User: The target is the DNA repair protein RecO from Bacteroidota, possibly just one domain of it: MLTTNSNHTVNAITLRYLKYGDSSLIVSCYTLQYGLQSYMLKGVLSKGQKKIPRSFFEPLTILELQATENPENRLGFIKEAKVGYPFKSIPYDLNKKSLVFFLSEIIYQVVREEQSSNLLLYNYIYEKIIWLDKNQNVGIFHIKMMLDLTKYIGFYPNISNQKAPYFDLESGCMALIKPEDNYIKDPIKTYWLKILGIEFDEILEIQITKKYKLDILNSVIRYFELHLQQFKPPKSKKVLNEIFKTI

The starting binder is a nanobody, numbered sequentially along its chain: QVQLVESGGGSVQPGGSLRLSCVVSGYTSSIDAVGWFRQVPGKGLEWVSGIFTLSGNTYYADSVKGRFTISQDNAKNTVYLQMNSLKPEDTAMYYCAAVGITGGGEREYDYWGKGTQVTVSS

Predicted starting complex, target first:
């Protein structure tokens, strides 16, 4: 028996969904009130019914839901959904759409490790999605965001000894002696230090060649692989790389 | 490569029970969800039940809710479908299918077993 029939207002950021039955979805959302939650949404794909558009469930869409919750299994029902923040640019900008698809895979893997709501993490993600929607020249947005996310999940890089020639990806620390495996050195290490040392708005001022952007991204993905259990590189990385090659 | 192998099908009388098994081999740590589908000859595939492997959340088609139970044993890389109170309309080829753990947006069942027959006849 499901617990209570009361609807709750839920602030949600969509991550992904799976079709079930002929016309229904299970939608995974990161929510302010309840952390990572899944919601059943019946009949949204039925012909002739358009109460909740399917476009609302594109990755990283910001919604306000009226939903029931079942805390026991973290699966609820969506009764109503409305736009929480109307995007001005992301749906119409191929680069931003690619970043959003990539980051939805990262964010899902970050937030599934959290067992409860995290107000600071939710607000960070919310604010940076809006920042992405409002800004241009966002080519390292995903790199900065990934490094910032490590702060919330317990493996933020320790860069206190910046004179050291290496950063050891396994320990998460600067190193004087070359590690046997999984390390970075200049110029990639210097780029990590620059990106870690700035406020988010300052990423617009950093100039990085396309080649180094890929090398930096690959090293950050490796860092996640070493520190998050069951982390998998996003499928959308290949698409992201192809789009950035053309610009 | 992920492979799915169903077993446990057979013939039963109405009101009987069967338990289907789906062994998932290969990249099992790469699987987000496993579902059961069924097909009556000449009809399309019908989704029956599913389970998200990490959370353990389960979900069912209305036609089987209360009669079927999906479960998993992670140590054996196996998903089960316990089918109770079987009816002649449950007669079908039953397939298990899996969703990969990566990907955003719309998720798809990328891996399919070959099926196991369930026959419910008086």
């Amino acid at each position: 028996m499901l617990t209570t029939n009361s609807n709750h207002t839920v602030n949600a950021i969509t991550l992904r969904y799976l079709k079930y039955g002929d016309s229904s979805l299970i939608v995974s959302c990161y929510t302010l009130q309840y952390g990572l939650q899944s919601y059943m949404l019946k009949g949204v794909l039925s012909k002739g019914q358009k109460k909740i558009p399917r476009s609302f469930f594109e990755p990283l869409t910001i919604l306000e839901l009226q939903a029931t919750e079942n805390p026991e299994n973290r699966l609820g029902f969506i009764k109503e959904a409305k736009v929480g923040y109307p995007f001005k640019s992301i749906p119409y900008d191929l680069n931003k759409k690619s970043l959003v698809f990539f980051l939805s895979e990262i964010i899902y893997q970050v937030v599934r490790e959290e067992q409860s709501s995290n107000l600071l993490l939710y607000n960070y993600i919310y604010e940076k999605i809006i920042w992405l929607d409002k800004n241009q020249n966002v080519g390292i947005f995903h790199i900065k965001m990934m490094l910032d996310l490590t702060k919330y999940i317990g493996f933020y890089p320790n860069i206190s000894n910046q004179k050291a020639p290496y950063f050891d990806l396994e320990s998460g620390c600067m190193a004087l002696i070359k590690p046997e495996d999984n390390y970075i050195k200049d110029p990639i290490k210097t780029y990590w230090l620059k990106i870690l040392g700035i406020e988010f708005d300052e990423i617009l001022e950093i100039q990085i060649t396309k080649k180094y952007k890929l090398d930096i991204l690959n090293s950050v993905i490796r860092y996640f692989e070493l520190h998050l259990q069951q982390f998998k590189p996003p499928k959308s990385k290949k698409v992201l790389n192809e789009i950035f090659k053309t610009i | 490569q992920v492979q799915l192998v169903e077993s446990g099908g057979g013939s039963v009388q109405p009101g009987g029970s069967l338990r289907l098994s789906c062994v998932v081999s290969g990249y099992t740590s790469s699987i987000d969800a496993v579902g059961w589908f069924r097909q009556v000859p000449g009809k399309g595939l019908e989704w029956v039940s599913g389970i998200f492997t990490l959370s353990g959340n389960t979900y069912y088609a209305d036609s089987v809710k209360g009669r079927f139970t999906i479960s998993q044993d992670n140590a054996k890389n196996t998903v089960y479908l316990q089918m109770n109170s079987l009816k002649p309309e449950d007669t079908a080829m039953y397939y298990c299918a899996a969703v990969g753990i990566t990907g955003g947006g719309e998720r798809e069942y990328d891996y399919w077993g070959k099926g196991t027959q369930v026959t419910v006849s008086s």

Where does it sit?

Model: It covers the target's strand residues R16 to Y20 and nearby helical residues, including R112 and K235, with CDR3 making most of the contacts. All structures and binding outcomes here are computed, not measured.

User: Should T102→D in CDR3 be considered a gain-of-binding edit?

Model: Yes, it is predicted to gain binding. Like threonine, the aspartate rests against target K232 and K235, and its backbone adds a hydrogen bond to target R16. Binder D32 also gains a salt bridge with target R112. A negative charge plausibly suits these basic surroundings. This mutant becomes the current lead.

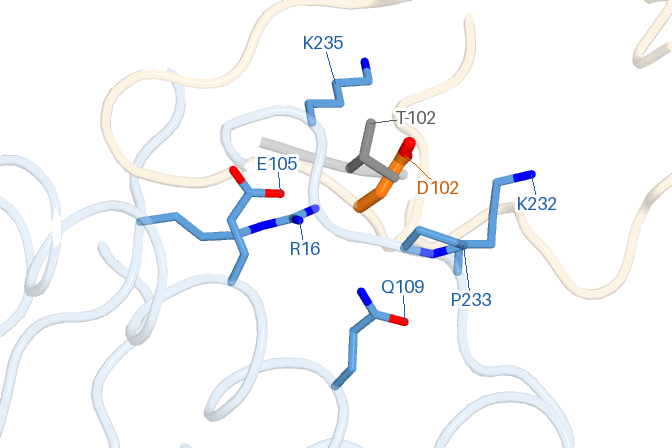
T102→D near target R16, K232 and K235, with the old side chain gray, the new one orange and target residues blue. Here and below, any dashes link polar atoms that lie close in one sampled model; the text follows the consensus of the predictions, so the two can differ.

User: Is the G103→H mutant a better binder than the current lead?

Model: No, it is predicted to be far poorer. The backbone of this CDR3 glycine hydrogen-bonds to target R16 and E105. Histidine may not fit there, but the mutant has no reliable pose, so the cause is uncertain.

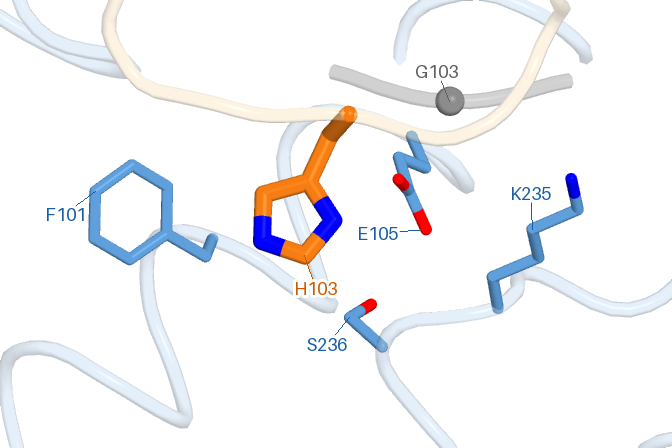
G103→H with target F101, E105, K235 and S236.

User: Does D32→N in CDR1 favor or disfavor binding?

Model: It does neither in the prediction. D32 forms salt bridges with target R16 and R112 and a hydrogen bond to target Y108. The neutral asparagine instead meets target Y17 and F101, in a different binder pose, so the tie does not show that the charge is dispensable in the original pose. The lead keeps D32.

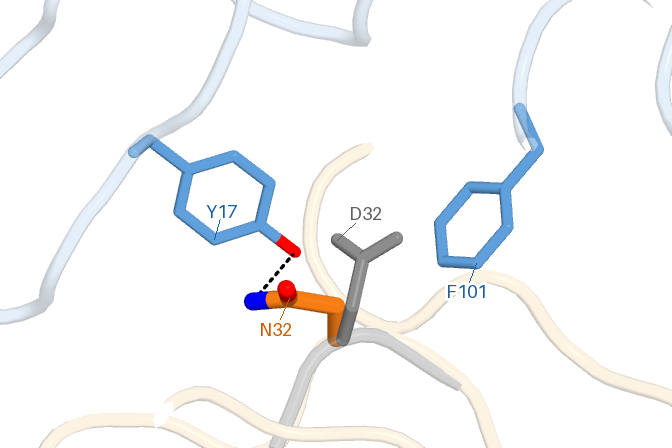
D32→N with target Y17 and F101, the old binder laid onto the new pose.

User: If the current lead acquires R107→L in CDR3, which way does binding move?

Model: Upward, according to the model. The arginine sits close to two like charges, target R16 and K235. Leucine keeps the backbone hydrogen bond with target Y17 and lies against target R16, Y17 and L18. Trading repulsion for nonpolar contact probably explains the gain. The edit joins T102→D in the current lead.

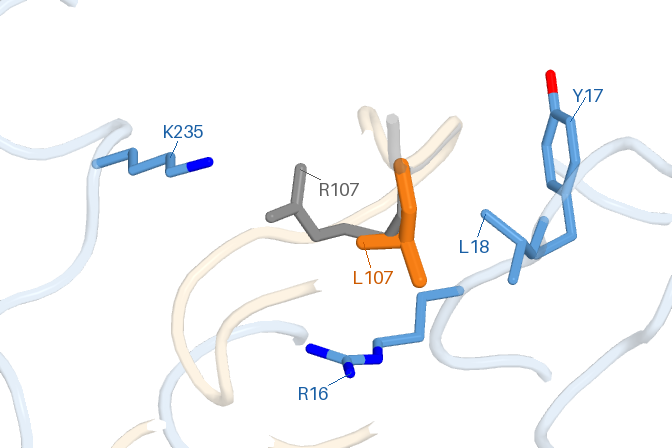
R107→L with target R16, Y17, L18 and K235.

User: Does D102→Y leave binding intact?

Model: No, it is predicted to impair binding severely. In the current lead, D102 forms a salt bridge with target K232. Tyrosine reaches target Q109 and Q230 but loses that bridge and the contact with target K235, while binder G100 loses its hydrogen bond to target R16. Lost charge and added bulk may both matter.

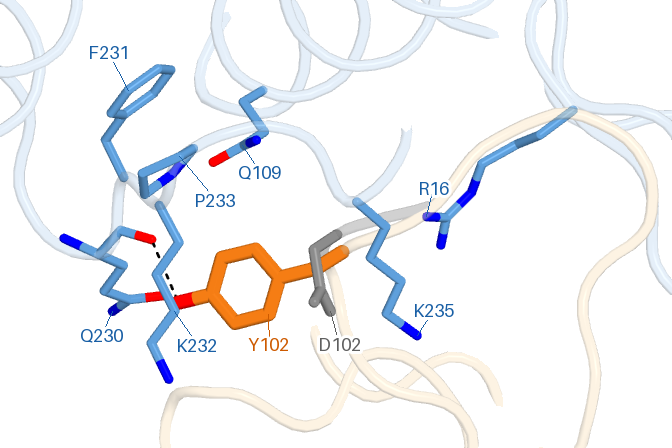
D102→Y with target Q109, Q230, K232 and K235.

User: What happens when the binder carries G100→A in CDR3?

Model: Predicted binding deteriorates sharply. The glycine's backbone hydrogen-bonds to target R16, whereas alanine only grazes target R16 and K235. Binder D32 also loses its salt bridge with target R112. Even a methyl group seems to disturb this part of the loop.

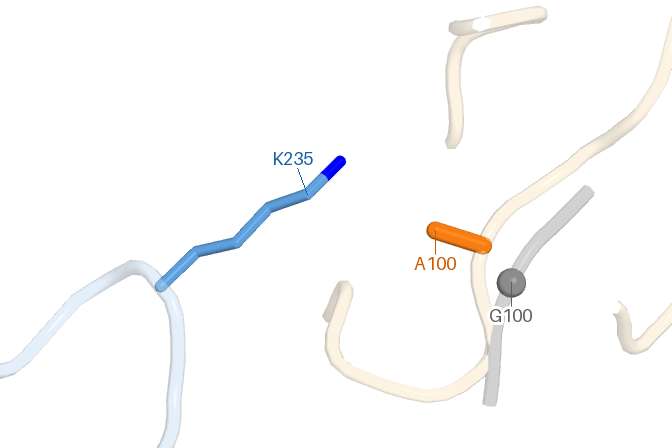
G100→A with target K235.

User: Does I101→D, also in CDR3, count as a gain?

Model: No, the predicted loss is large. Isoleucine nestles among target Q109, R112, Q230, F231 and K232, with its backbone bonded to target R16. Aspartate trades all that for a salt bridge with target R112, and binder D32 loses its own bridge to that arginine. Charge apparently cannot replace the packing.

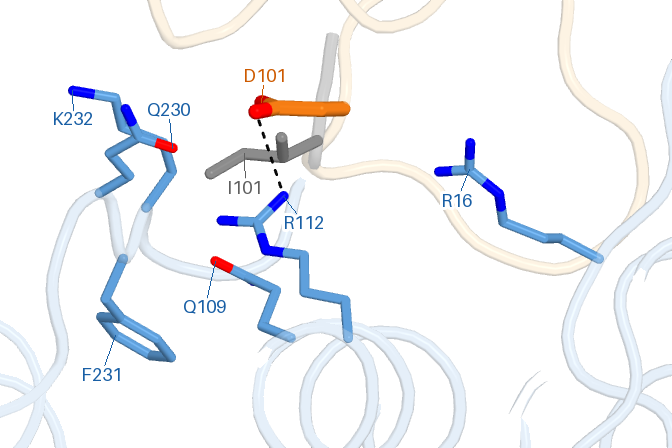
I101→D with target R16, Q109, R112, Q230, F231 and K232.

User: Is the I101→F mutant better than the current lead?

Model: No, it is computed to bind far more poorly. The ring touches target Y108, Q109 and K232 but gives up target R112, Q230 and F231. Binder residues 100 and 101 both lose their backbone bonds to target R16. This spot seems to need isoleucine's shape as well as its hydrophobicity.

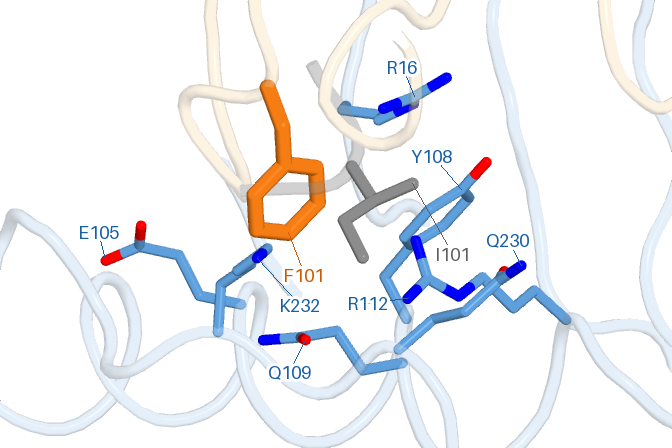
I101→F with target Y108, Q109, R112 and K232.

User: How does A33→H in CDR1 affect binding?

Model: It favors binding in the prediction. Alanine has no steady target contact, and histidine only brushes target L18, so direct contact hardly explains the result. Elsewhere, binder T58 gains a backbone hydrogen bond with target L75, binder F52 meets target S38, and binder D102 gains a backbone bond to target R16. The benefit may be indirect. The edit is carried into the current lead.

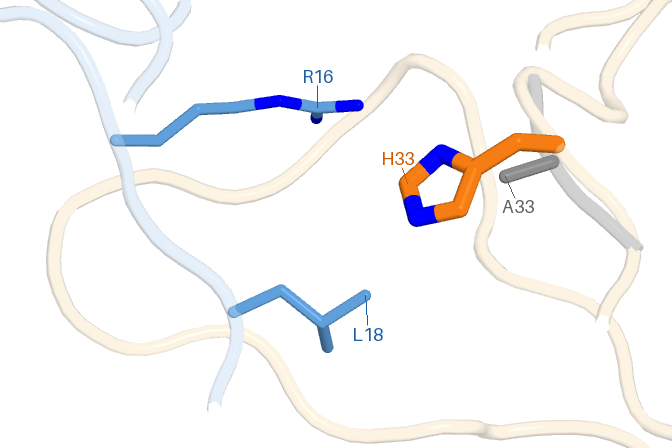
A33→H with target R16 and L18.

User: Which way would L54→N in CDR2 move binding?

Model: Probably nowhere, as modelled binding stays flat. Leucine lies against target R112 and Q115. Asparagine loses the latter contact but hydrogen-bonds to the backbone of target R112, which may be an even trade. The lead keeps L54.

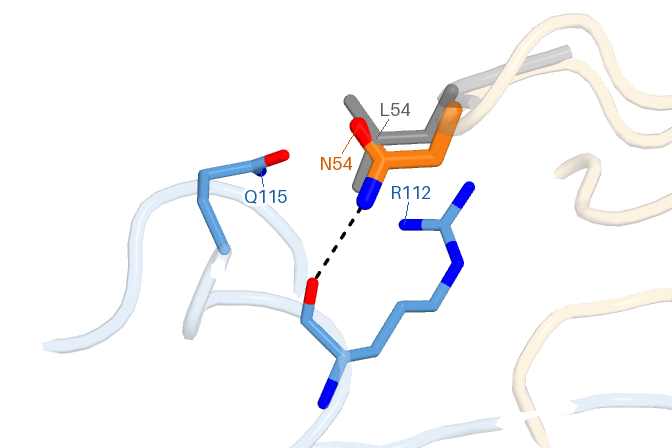
L54→N with target R112 and Q115.

User: Does binding stay intact with G104→L in CDR3?

Model: No, predicted binding is badly impaired. The glycine lightly touches target L15, R16, F101, S104 and E105. Leucine presses against target F101, E105 and S236, but binder I101 loses contact with target Q109 and F231, and binder D102 loses its bond to target R16. The side chain probably displaces its neighbors in the loop.

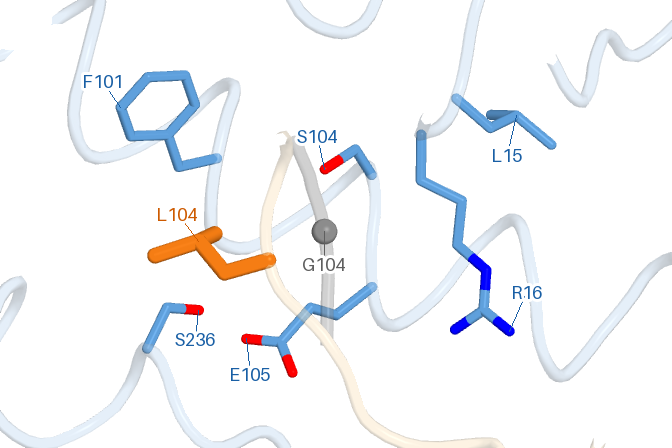
G104→L with target R16, F101, E105 and S236.

User: What happens with Y109→S in CDR3?

Model: Binding is expected to deteriorate greatly. Tyrosine rests on target L18, whereas serine touches target K235 in a different binder pose. The ring may help hold the binder in place, though the altered pose makes that hard to establish.

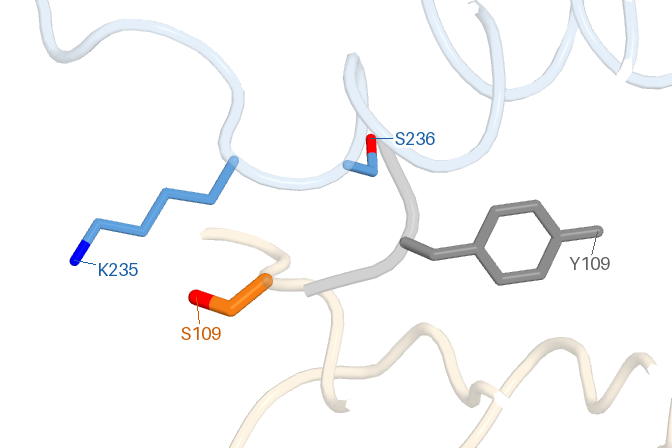
Y109→S with target K235 and S236, the old binder laid onto the new pose.

User: Is N57→S in CDR2 a gain-of-binding edit?

Model: No, it is predicted to be neutral. Asparagine contacts target N73 and L75. Serine keeps only the second, while binder G56 gains a backbone hydrogen bond to target N73, perhaps compensating. The lead keeps N57.

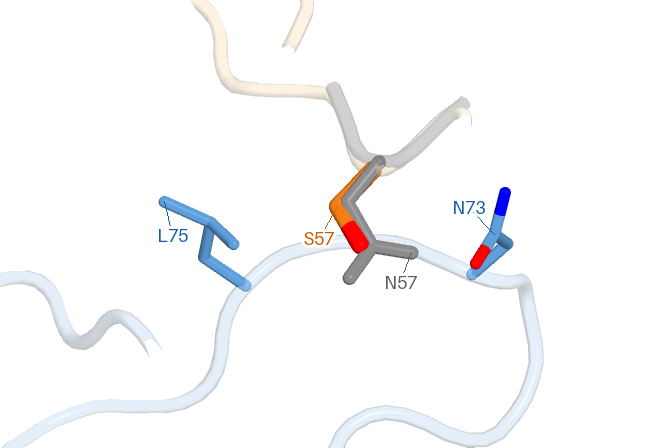
N57→S with target N73 and L75.

User: Does the S29→F mutant, in CDR1, outperform the current lead?

Model: No, they are on par in the model. Serine skims target Q230 and phenylalanine makes fuller contact with it, but binder I101 loses contact with target F231. These changes may cancel, and the lead keeps S29.

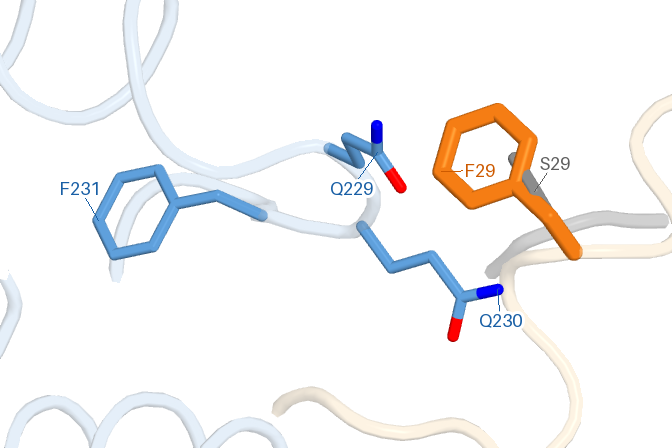
S29→F with target Q229, Q230 and F231.

User: Is G104→N favorable or unfavorable?

Model: It is predicted to disfavor binding. Where glycine makes only light contact, asparagine packs against target F101 and E105 and hydrogen-bonds to the former's backbone. However, binder G103 loses its bond to target R16, and binder D102 comes near the like charge of target E105. Together with leucine's result, this suggests little room for a side chain, polar or nonpolar.

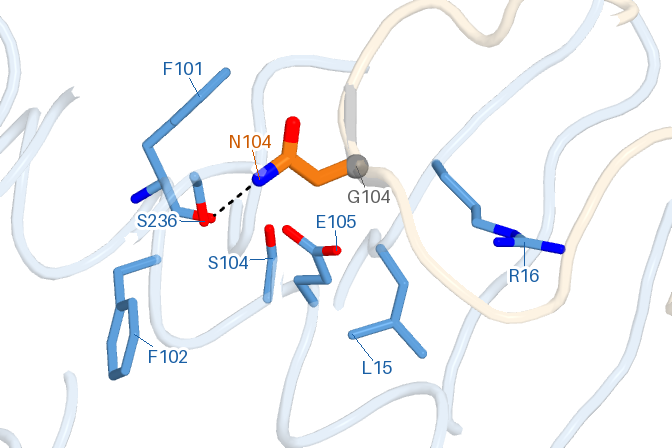
G104→N with target R16, F101 and E105.

User: If the current lead takes on D102→W, where does binding go?

Model: Downward, by the prediction. Like tyrosine, tryptophan reaches target Q109 and Q230 and gives up the salt bridge with target K232. Binder I101 also loses contact with target Q109, F231 and K232. Both aromatics seem to crowd that isoleucine while removing a useful charge.

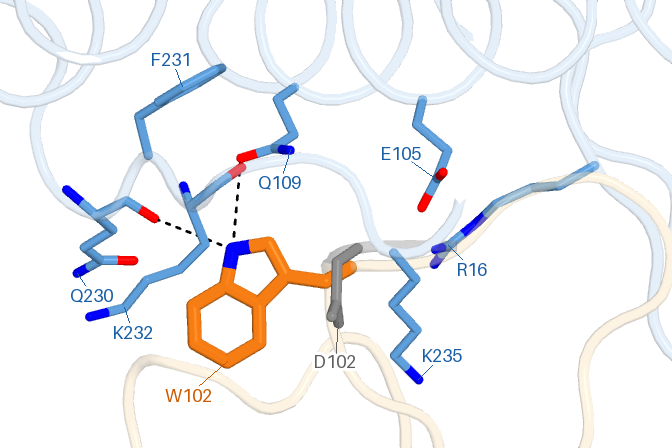
D102→W with target Q109, Q230, F231 and K232.

User: Does I31→Y in CDR1 preserve binding?

Model: No, it impairs predicted binding. Either residue makes only glancing contact with target R112, so local contacts do not explain the drop. Binder I101 loses target F231, and a backbone bond to target E105 shifts from binder G103 to G104, hinting at an indirect effect on CDR3.

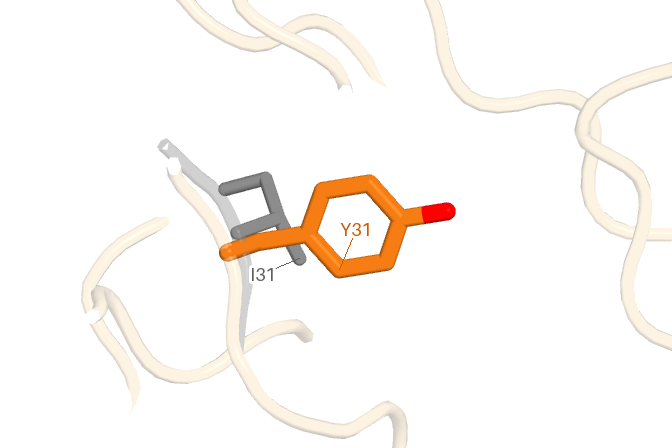
I31→Y, with no target residue close enough to be drawn.

User: Which design comes out best overall?

Model: The one combining T102→D, R107→L and A33→H. It is predicted to bind far better than the starting nanobody, and its interface is modelled with confidence.

Its sequence is: QVQLVESGGGSVQPGGSLRLSCVVSGYTSSIDHVGWFRQVPGKGLEWVSGIFTLSGNTYYADSVKGRFTISQDNAKNTVYLQMNSLKPEDTAMYYCAAVGIDGGGELEYDYWGKGTQVTVSS

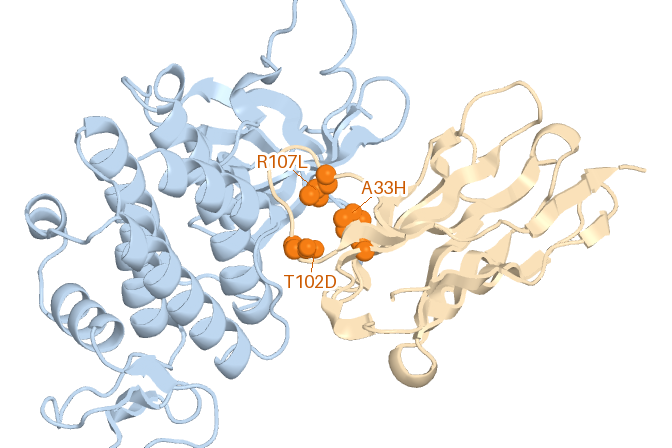
The final complex, with the target pale blue, the binder pale orange and side chains that differ from the start as orange spheres.

User: What does this target want from a binder?

Model: The predictions favor a CDR3 whose backbone lies close against target R16, Y17 and E105, with glycine at binder positions 100, 103 and 104. They favor isoleucine at 101, between target R112 and F231, aspartate at 102, beside target K232, and leucine at 107 and tyrosine at 109, against target L18. Histidine is preferred to alanine at 33, perhaps indirectly.

Binder D32, E106 and D110 also pair with the target's arginines and lysines, although these trials do not establish how much each adds. Binder positions 29, 54 and 57 tolerate the substitutions tried, without a predicted gain.

The predictions argue against arginine at 107, aromatics at 101 or 102, aspartate at 101, serine at 109, tyrosine at 31, and side chains on those three glycines. A new contact is a poor bargain here when it costs CDR3 its backbone hydrogen bonds or the packing of binder I101.